# Tuning a nanobody against a bacterial SnoaL-like enzyme

The target is a putative SnoaL-like aldol condensation-catalyzing enzyme from bacteria.

Target sequence: MSTVSTGSTASDARLEANKRTVLAFYQAAINEKDHHAAAKLLGDTYIQHNPRIADGLEGFREFVETLRVDFPDLRCEVRRIFAEGDHVIAHVHGVRVPGGPVTAIVDIFRLEGGRIAEHWDVMQQVPDEARNRNGMF

Starting nanobody, numbered sequentially along the chain: EVQLVESGGGLVQAGGSLRLFCAASGFTLVGFQIAWLRQAPGKRREWVALIEPGDRTYYADSVKDRFTISRDNAKNTVSLQMNSLKPEDTAIYFCARFEDGYFDLWGQGTQVTVSS

Every structure and outcome here is a computer prediction, with nothing measured in the lab.

## Round 1: Y102F

Problem: What happens when Y102, in the binder's CDR3 loop, loses its hydroxyl?

Solution: Predicted binding is stronger, and Y102F joins the parent sequence, the design that later changes build on. Tyrosine rests against target R52 and F63, while phenylalanine also reaches I53 and T66. A ring without a polar tip probably settles better into this largely hydrophobic patch.

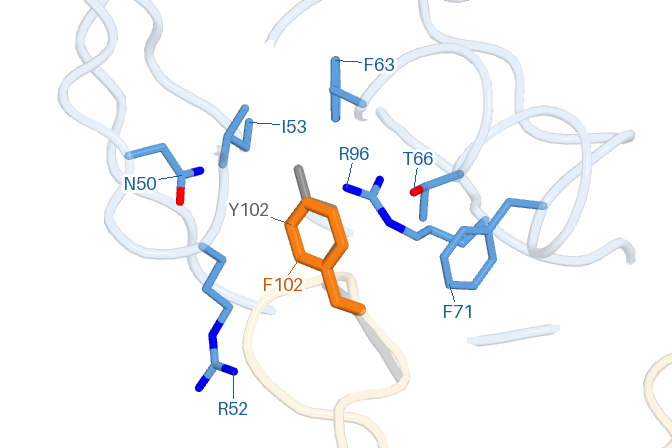
Y102F near target R52, I53, F63 and T66, with the old side chain gray, the new one orange and target residues blue. Each close-up shows one of several predicted models, with close polar atoms joined by dashes; the text counts only contacts that most of the models share.

## Round 2: F98I

Problem: How does branched isoleucine compare with the ring of CDR3 residue F98?

Solution: F98I ranks lower and is set aside. Phenylalanine lies against target F71 and R96, whereas the shorter isoleucine finds no lasting contact. Binder E52 also loses its hydrogen bond to target Q125 and sits near the similarly charged D128.

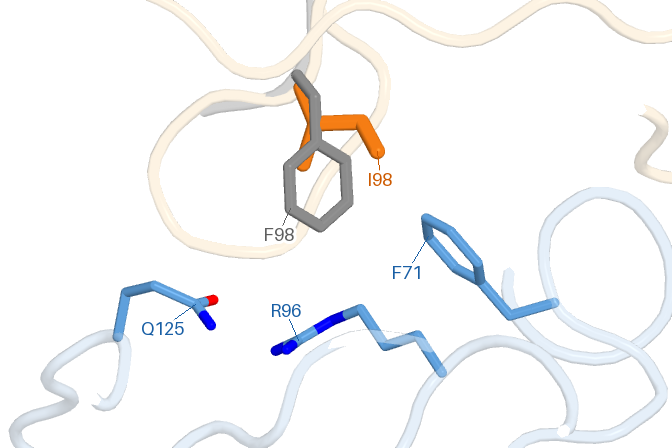
F98I beside target F71, R96 and Q125.

## Round 3: E99D

Problem: Does it matter if the acidic E99 in CDR3 becomes one carbon shorter?

Solution: E99D underperforms in silico, so glutamate stays. Both residues lean on target R52, and aspartate forms a salt bridge with it, but binder D100 stops packing against that arginine. The shorter acid may disturb how its neighbors gather around R52.

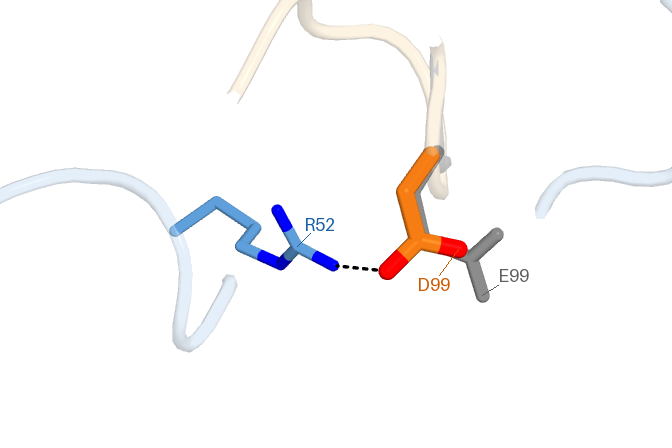
E99D next to target R52.

## Round 4: G101F

Problem: What does an aromatic ring do in place of CDR3's G101?

Solution: Predicted binding is far weaker, and glycine remains. Phenylalanine keeps the backbone hydrogen bond to target R96 and adds packing against R96, T103, M123 and Q124. These contacts don't explain the drop; perhaps the loop needs glycine's backbone freedom.

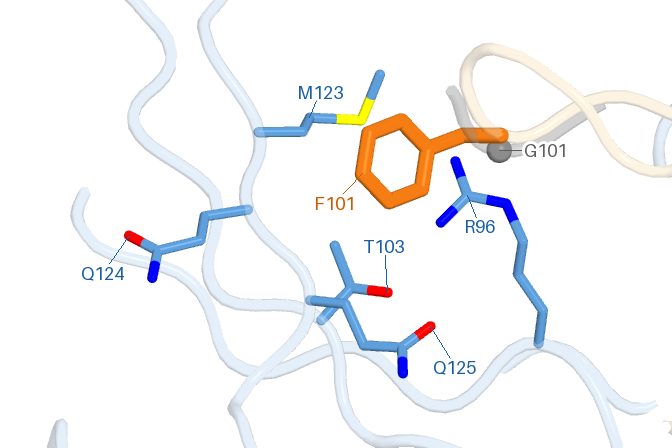
G101F among target R96, T103, M123 and Q124.

## Round 5: L29A+E99D+F102W

Problem: What comes of combining L29A in CDR1 with E99D and F102W in CDR3?

Solution: The variant ranks far lower and is dropped. Binder position 29 has no stable target contact either way. D99 trades packing on target R52 for a salt bridge, while binder D100 loses its packing there and D104 its salt bridge. Tryptophan keeps target R52 and F63 but gives up I53 and T66. No one change can take all the blame.

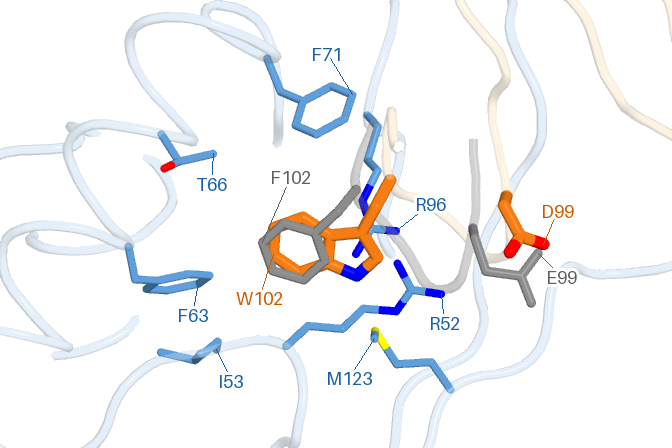
F102W and E99D with target R52, I53, F63 and T66.

## Round 6: R56Y+Y58R+D100N

Problem: What if R56 and Y58 swap identities in CDR2, while D100N removes a CDR3 charge?

Solution: This design is predicted to bind far more weakly, so the parent sequence stands. In the parent, R56 engages target V126 and D128, Y58 covers target G100 and P101, and D100 pairs with target R52. The variant cannot be placed reliably, leaving its contacts unknown.

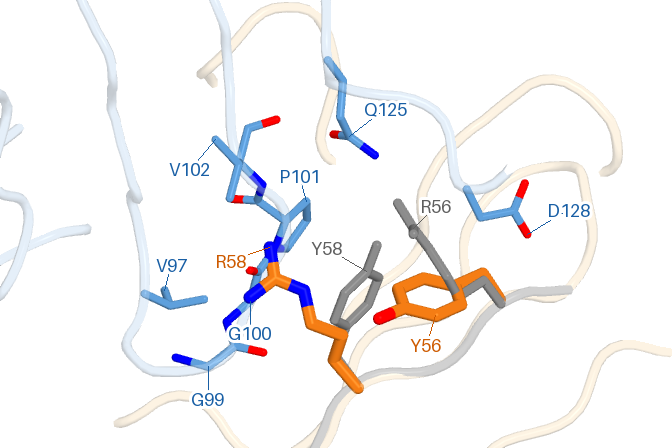
Y58R and R56Y, laid onto the parent's pose, near target G100, P101 and D128.

## Round 7: F102L

Problem: How does leucine, hydrophobic but not aromatic, fare at CDR3 position 102?

Solution: F102L underperforms badly in silico and is discarded. Phenylalanine sits against target R52, I53, F63 and T66, while leucine only grazes R52, F63, T66, L67 and F71. The patch seems to need the broad face of a ring.

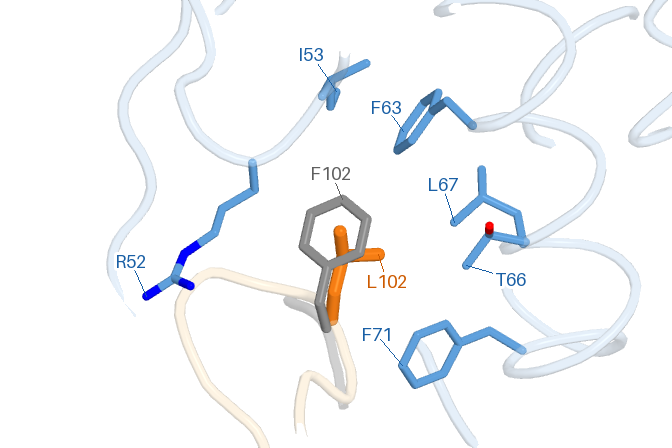
F102L amid target R52, I53, F63, T66, L67 and F71.

## Round 8: F103D

Problem: What follows when an acid replaces F103 in CDR3?

Solution: Predicted binding is much weaker, and F103 stays. Its ring lies against target D70 and F71, but the aspartate variant has no trustworthy pose. Removing that ring and putting a negative charge near D70 could both hurt.

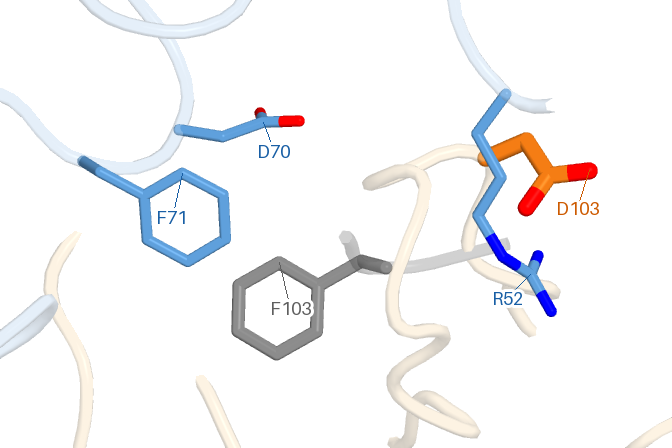
F103D, overlaid on the parent's pose, beside target R52, D70 and F71.

## Round 9: R56P+Y58L+F103L

Problem: How do R56P and Y58L in CDR2 combine with F103L in CDR3?

Solution: They rank far lower, and none is kept. The original residues meet target V126 and D128, G100 and P101, and D70 and F71, respectively. The variant's placement is too uncertain to interpret, though losing two rings and a hydrogen bond donor is plausibly costly.

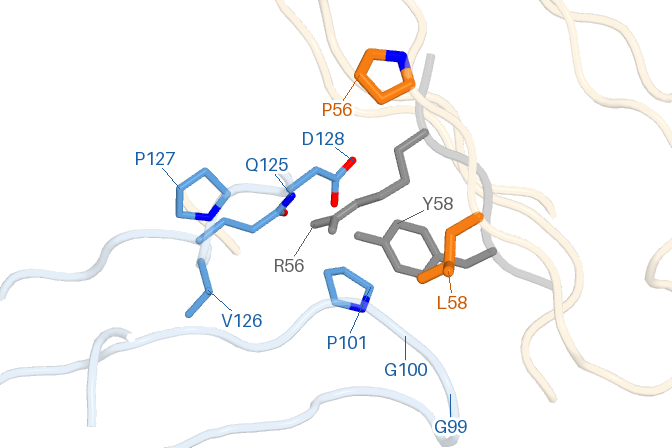
Y58L and R56P near target G100, P101, V126 and D128.

## Round 10: F103Q

Problem: What about polar but uncharged glutamine at CDR3 position 103?

Solution: F103Q is predicted to bind much more weakly and is rejected. Glutamine retains the contact with target F71 but not D70, and the binder shifts. Binder E52 loses its hydrogen bond to target Q125, D100 its packing on R52, and F102 its packing on T66. The ring may therefore steady the wider interface.

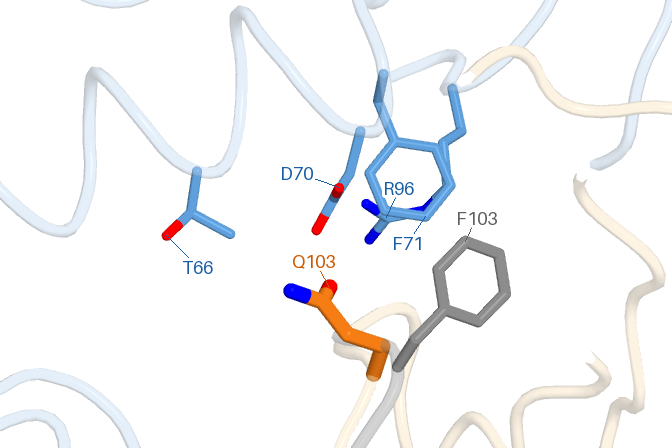
F103Q with target T66, D70, F71 and R96.

## Round 11: G54S+F98I+F103Y

Problem: What results from G54S in CDR2 together with F98I and F103Y in CDR3?

Solution: The combination outperforms the parent sequence in silico, and all three changes carry forward. Where glycine had no lasting contact, S54 touches target D128 and hydrogen bonds to it, a natural pairing of hydroxyl and carboxylate. Y103 preserves the ring contacts with target D70 and F71.

As in round 2, I98 lets go of target F71 and R96, and binder E52 loses its bond to Q125 and approaches D128. This time E52 also rests on target P101. Since F98I alone ranks lower, the gain probably involves S54, Y103 or both, but neither is tested alone.

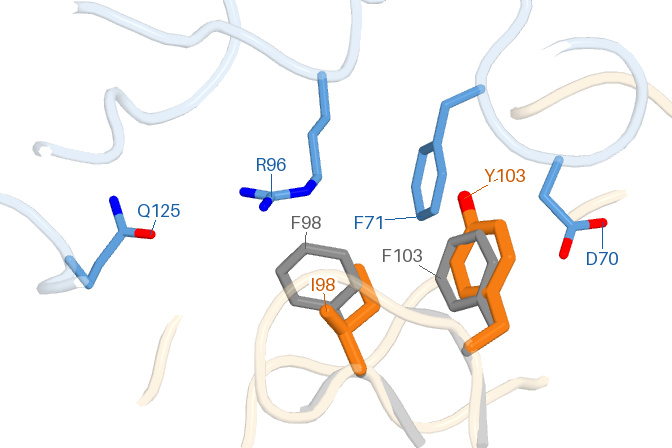
F103Y and F98I beside target D70, F71, R96 and Q125.

## Round 12: E52Q+R56V+D104K

Problem: What happens when E52Q and R56V remove charges from CDR2, and D104K reverses one in CDR3?

Solution: Predicted binding is weaker, so the parent sequence holds. Q52 exchanges packing on target P101 and an unfavorable charge near D128 for a hydrogen bond to Q125. V56 still touches target D128 but cannot form arginine's salt bridge. K104 replaces a salt bridge to target R52 with a nearby positive charge. Binder F102 also loses target R52 and I53, and framework residue W47 loses target P98. The lost charge pairs and packing likely outweigh the new bond.

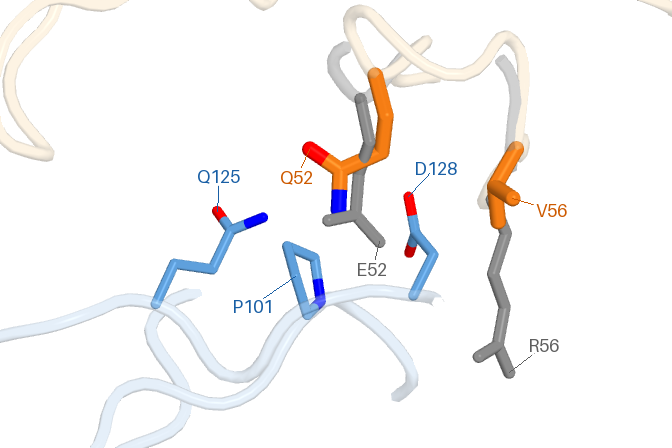
E52Q and R56V near target P101, Q125 and D128.

## Round 13: S54K+G101Y+Y103F

Problem: Where does S54K in CDR2, joined by G101Y and Y103F in CDR3, leave the design?

Solution: It ranks far lower and goes no further. K54 lacks serine's hold on target D128, while F103 still meets target D70 and F71. Y101 reaches target F63, L67, L74, I105 and M123, and the backbone hydrogen bond to R96 passes from binder position 101 to D100. The lost serine and a rearranged loop are both suspects.

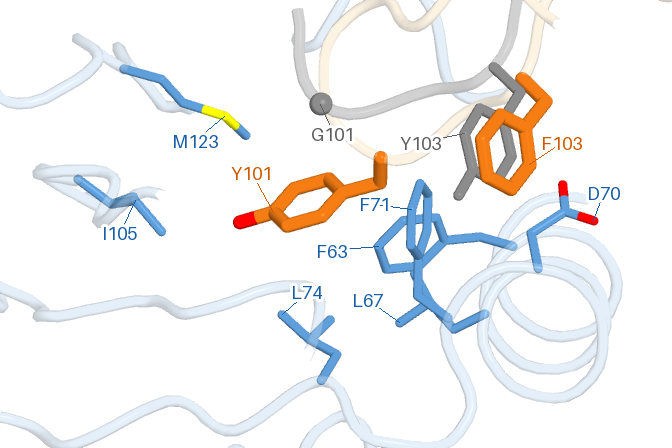
G101Y and Y103F among target F63, D70, F71, L74 and M123.

## Round 14: G101I

Problem: How does CDR3 respond to isoleucine at position 101?

Solution: G101I underperforms by a wide margin in silico, and glycine is retained. Isoleucine contacts target F63 and M123, but the backbone bond to target R96 again moves to binder D100. Added hydrophobic contact apparently cannot repay the cost of fitting a bulky residue here.

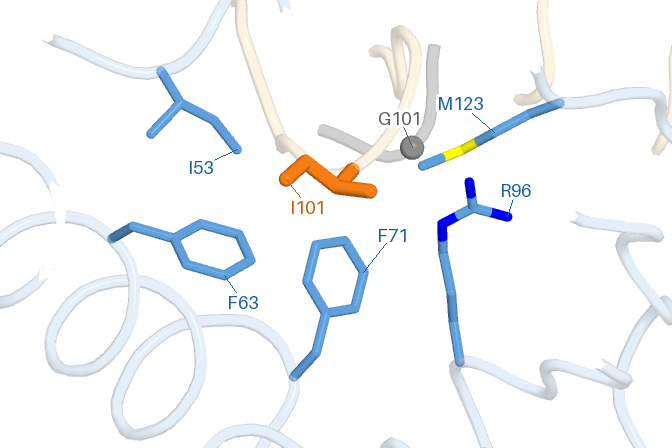
G101I with target F63, R96 and M123.

## Round 15: F102Y

Problem: With tyrosine now next door, what does restoring the hydroxyl at CDR3 position 102 do?

Solution: F102Y is predicted to bind more weakly, so F102 stays. Tyrosine keeps target R52 and F63 but loses I53 and T66. This mirrors round 1, showing the same preference in a different parent sequence.

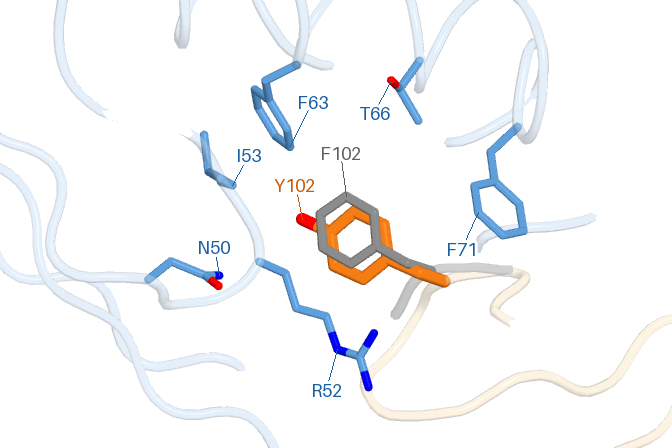
F102Y beside target R52, I53, F63 and T66.

## Round 16: E52L+E99D+G101F

Problem: What is the effect of E52L in CDR2 alongside E99D and G101F in CDR3?

Solution: The trio ranks lower and is not adopted. L52 rests on target P101 and Q125, removing the acid near D128, and D99 keeps glutamate's salt bridge to target R52. F101 nestles against target L74, R96, T103, I105 and M123, ceding the R96 backbone bond to binder D100. Meanwhile, binder W47, D100 and F102 lose packing on target P98, R52 and I53, respectively. The drop is milder than for G101F alone, but the parent differs too, so E52L cannot be credited.

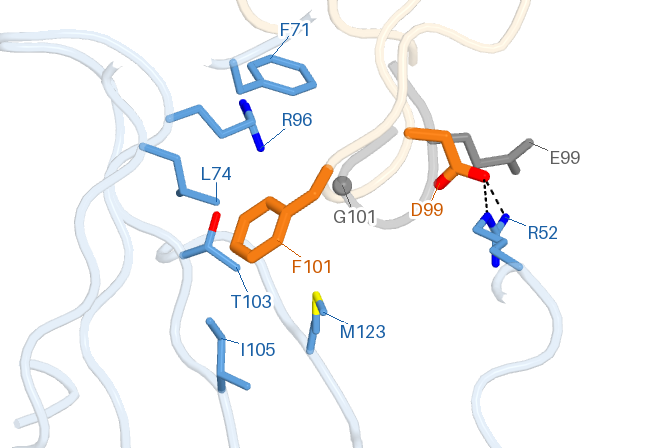
G101F and E99D amid target R52, L74, R96, I105 and M123.

## Round 17: F102W

Problem: On its own, how does tryptophan's larger ring fare at CDR3 position 102?

Solution: Predicted binding is weaker, and the parent sequence is unchanged. Both rings touch target R52, I53, F63 and T66, so the contacts don't explain the difference. The bulkier indole may simply fit less comfortably.

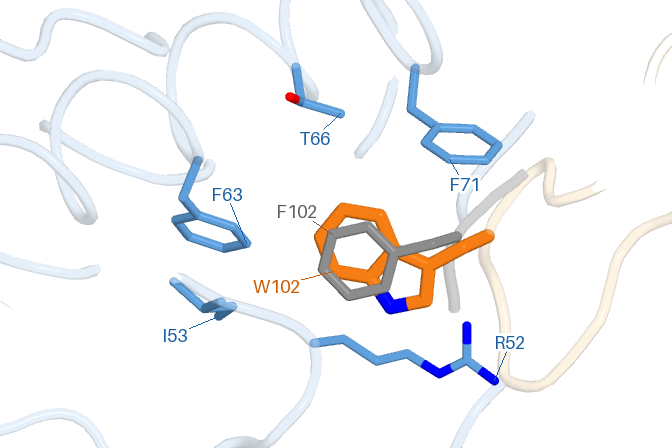
F102W against target R52, I53, F63 and T66.

## The final design: G54S+F98I+Y102F+F103Y

The best design comes from round 11. It ranks far higher than the starting nanobody, and its interface is predicted with confidence.

Final sequence: EVQLVESGGGLVQAGGSLRLFCAASGFTLVGFQIAWLRQAPGKRREWVALIEPSDRTYYADSVKDRFTISRDNAKNTVSLQMNSLKPEDTAIYFCARIEDGFYDLWGQGTQVTVSS

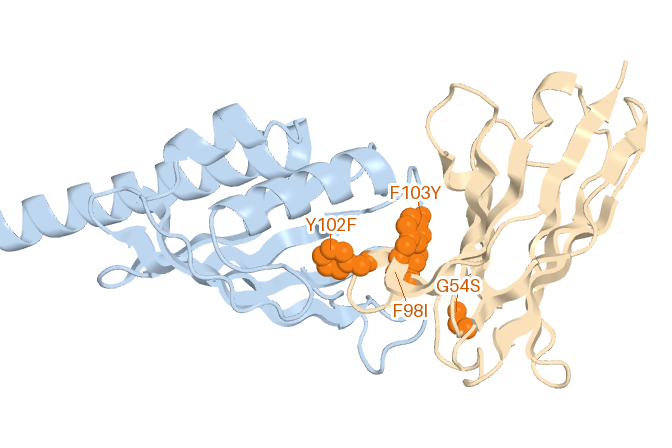
The whole final complex, with the target pale blue, the binder pale orange and side chains that differ from the start as orange spheres.

## What this target wants from a binder

The predictions favor a CDR3 with glycine followed by two aromatic residues. Binder G101 offers a backbone hydrogen bond to target R96. At 102, phenylalanine suits target R52, I53, F63 and T66 better than tyrosine, tryptophan or leucine. At 103, tyrosine or phenylalanine covers target D70 and F71.

Around that core, they favor complementary charges. Binder E99, D100 and D104 surround target R52, framework R45 pairs with target D70, and CDR2 residues S54 and R56 hold target D128. Binder W47, L50 and Y58 lie along the target loop from V97 to P101, and Q33 hydrogen bonds to target Q125, though none of these four is changed alone.

The predictions argue against bulky residues at binder position 101, even when they add contacts, and against aspartate or glutamine at 103 or a shorter acid at 99. Designs that remove the charge pairs at 56, 100 or 104 also rank lower, although those changes only appear in combinations. Finally, I98 is best read as tolerated: it belongs to the best design, yet on its own it weakens predicted binding.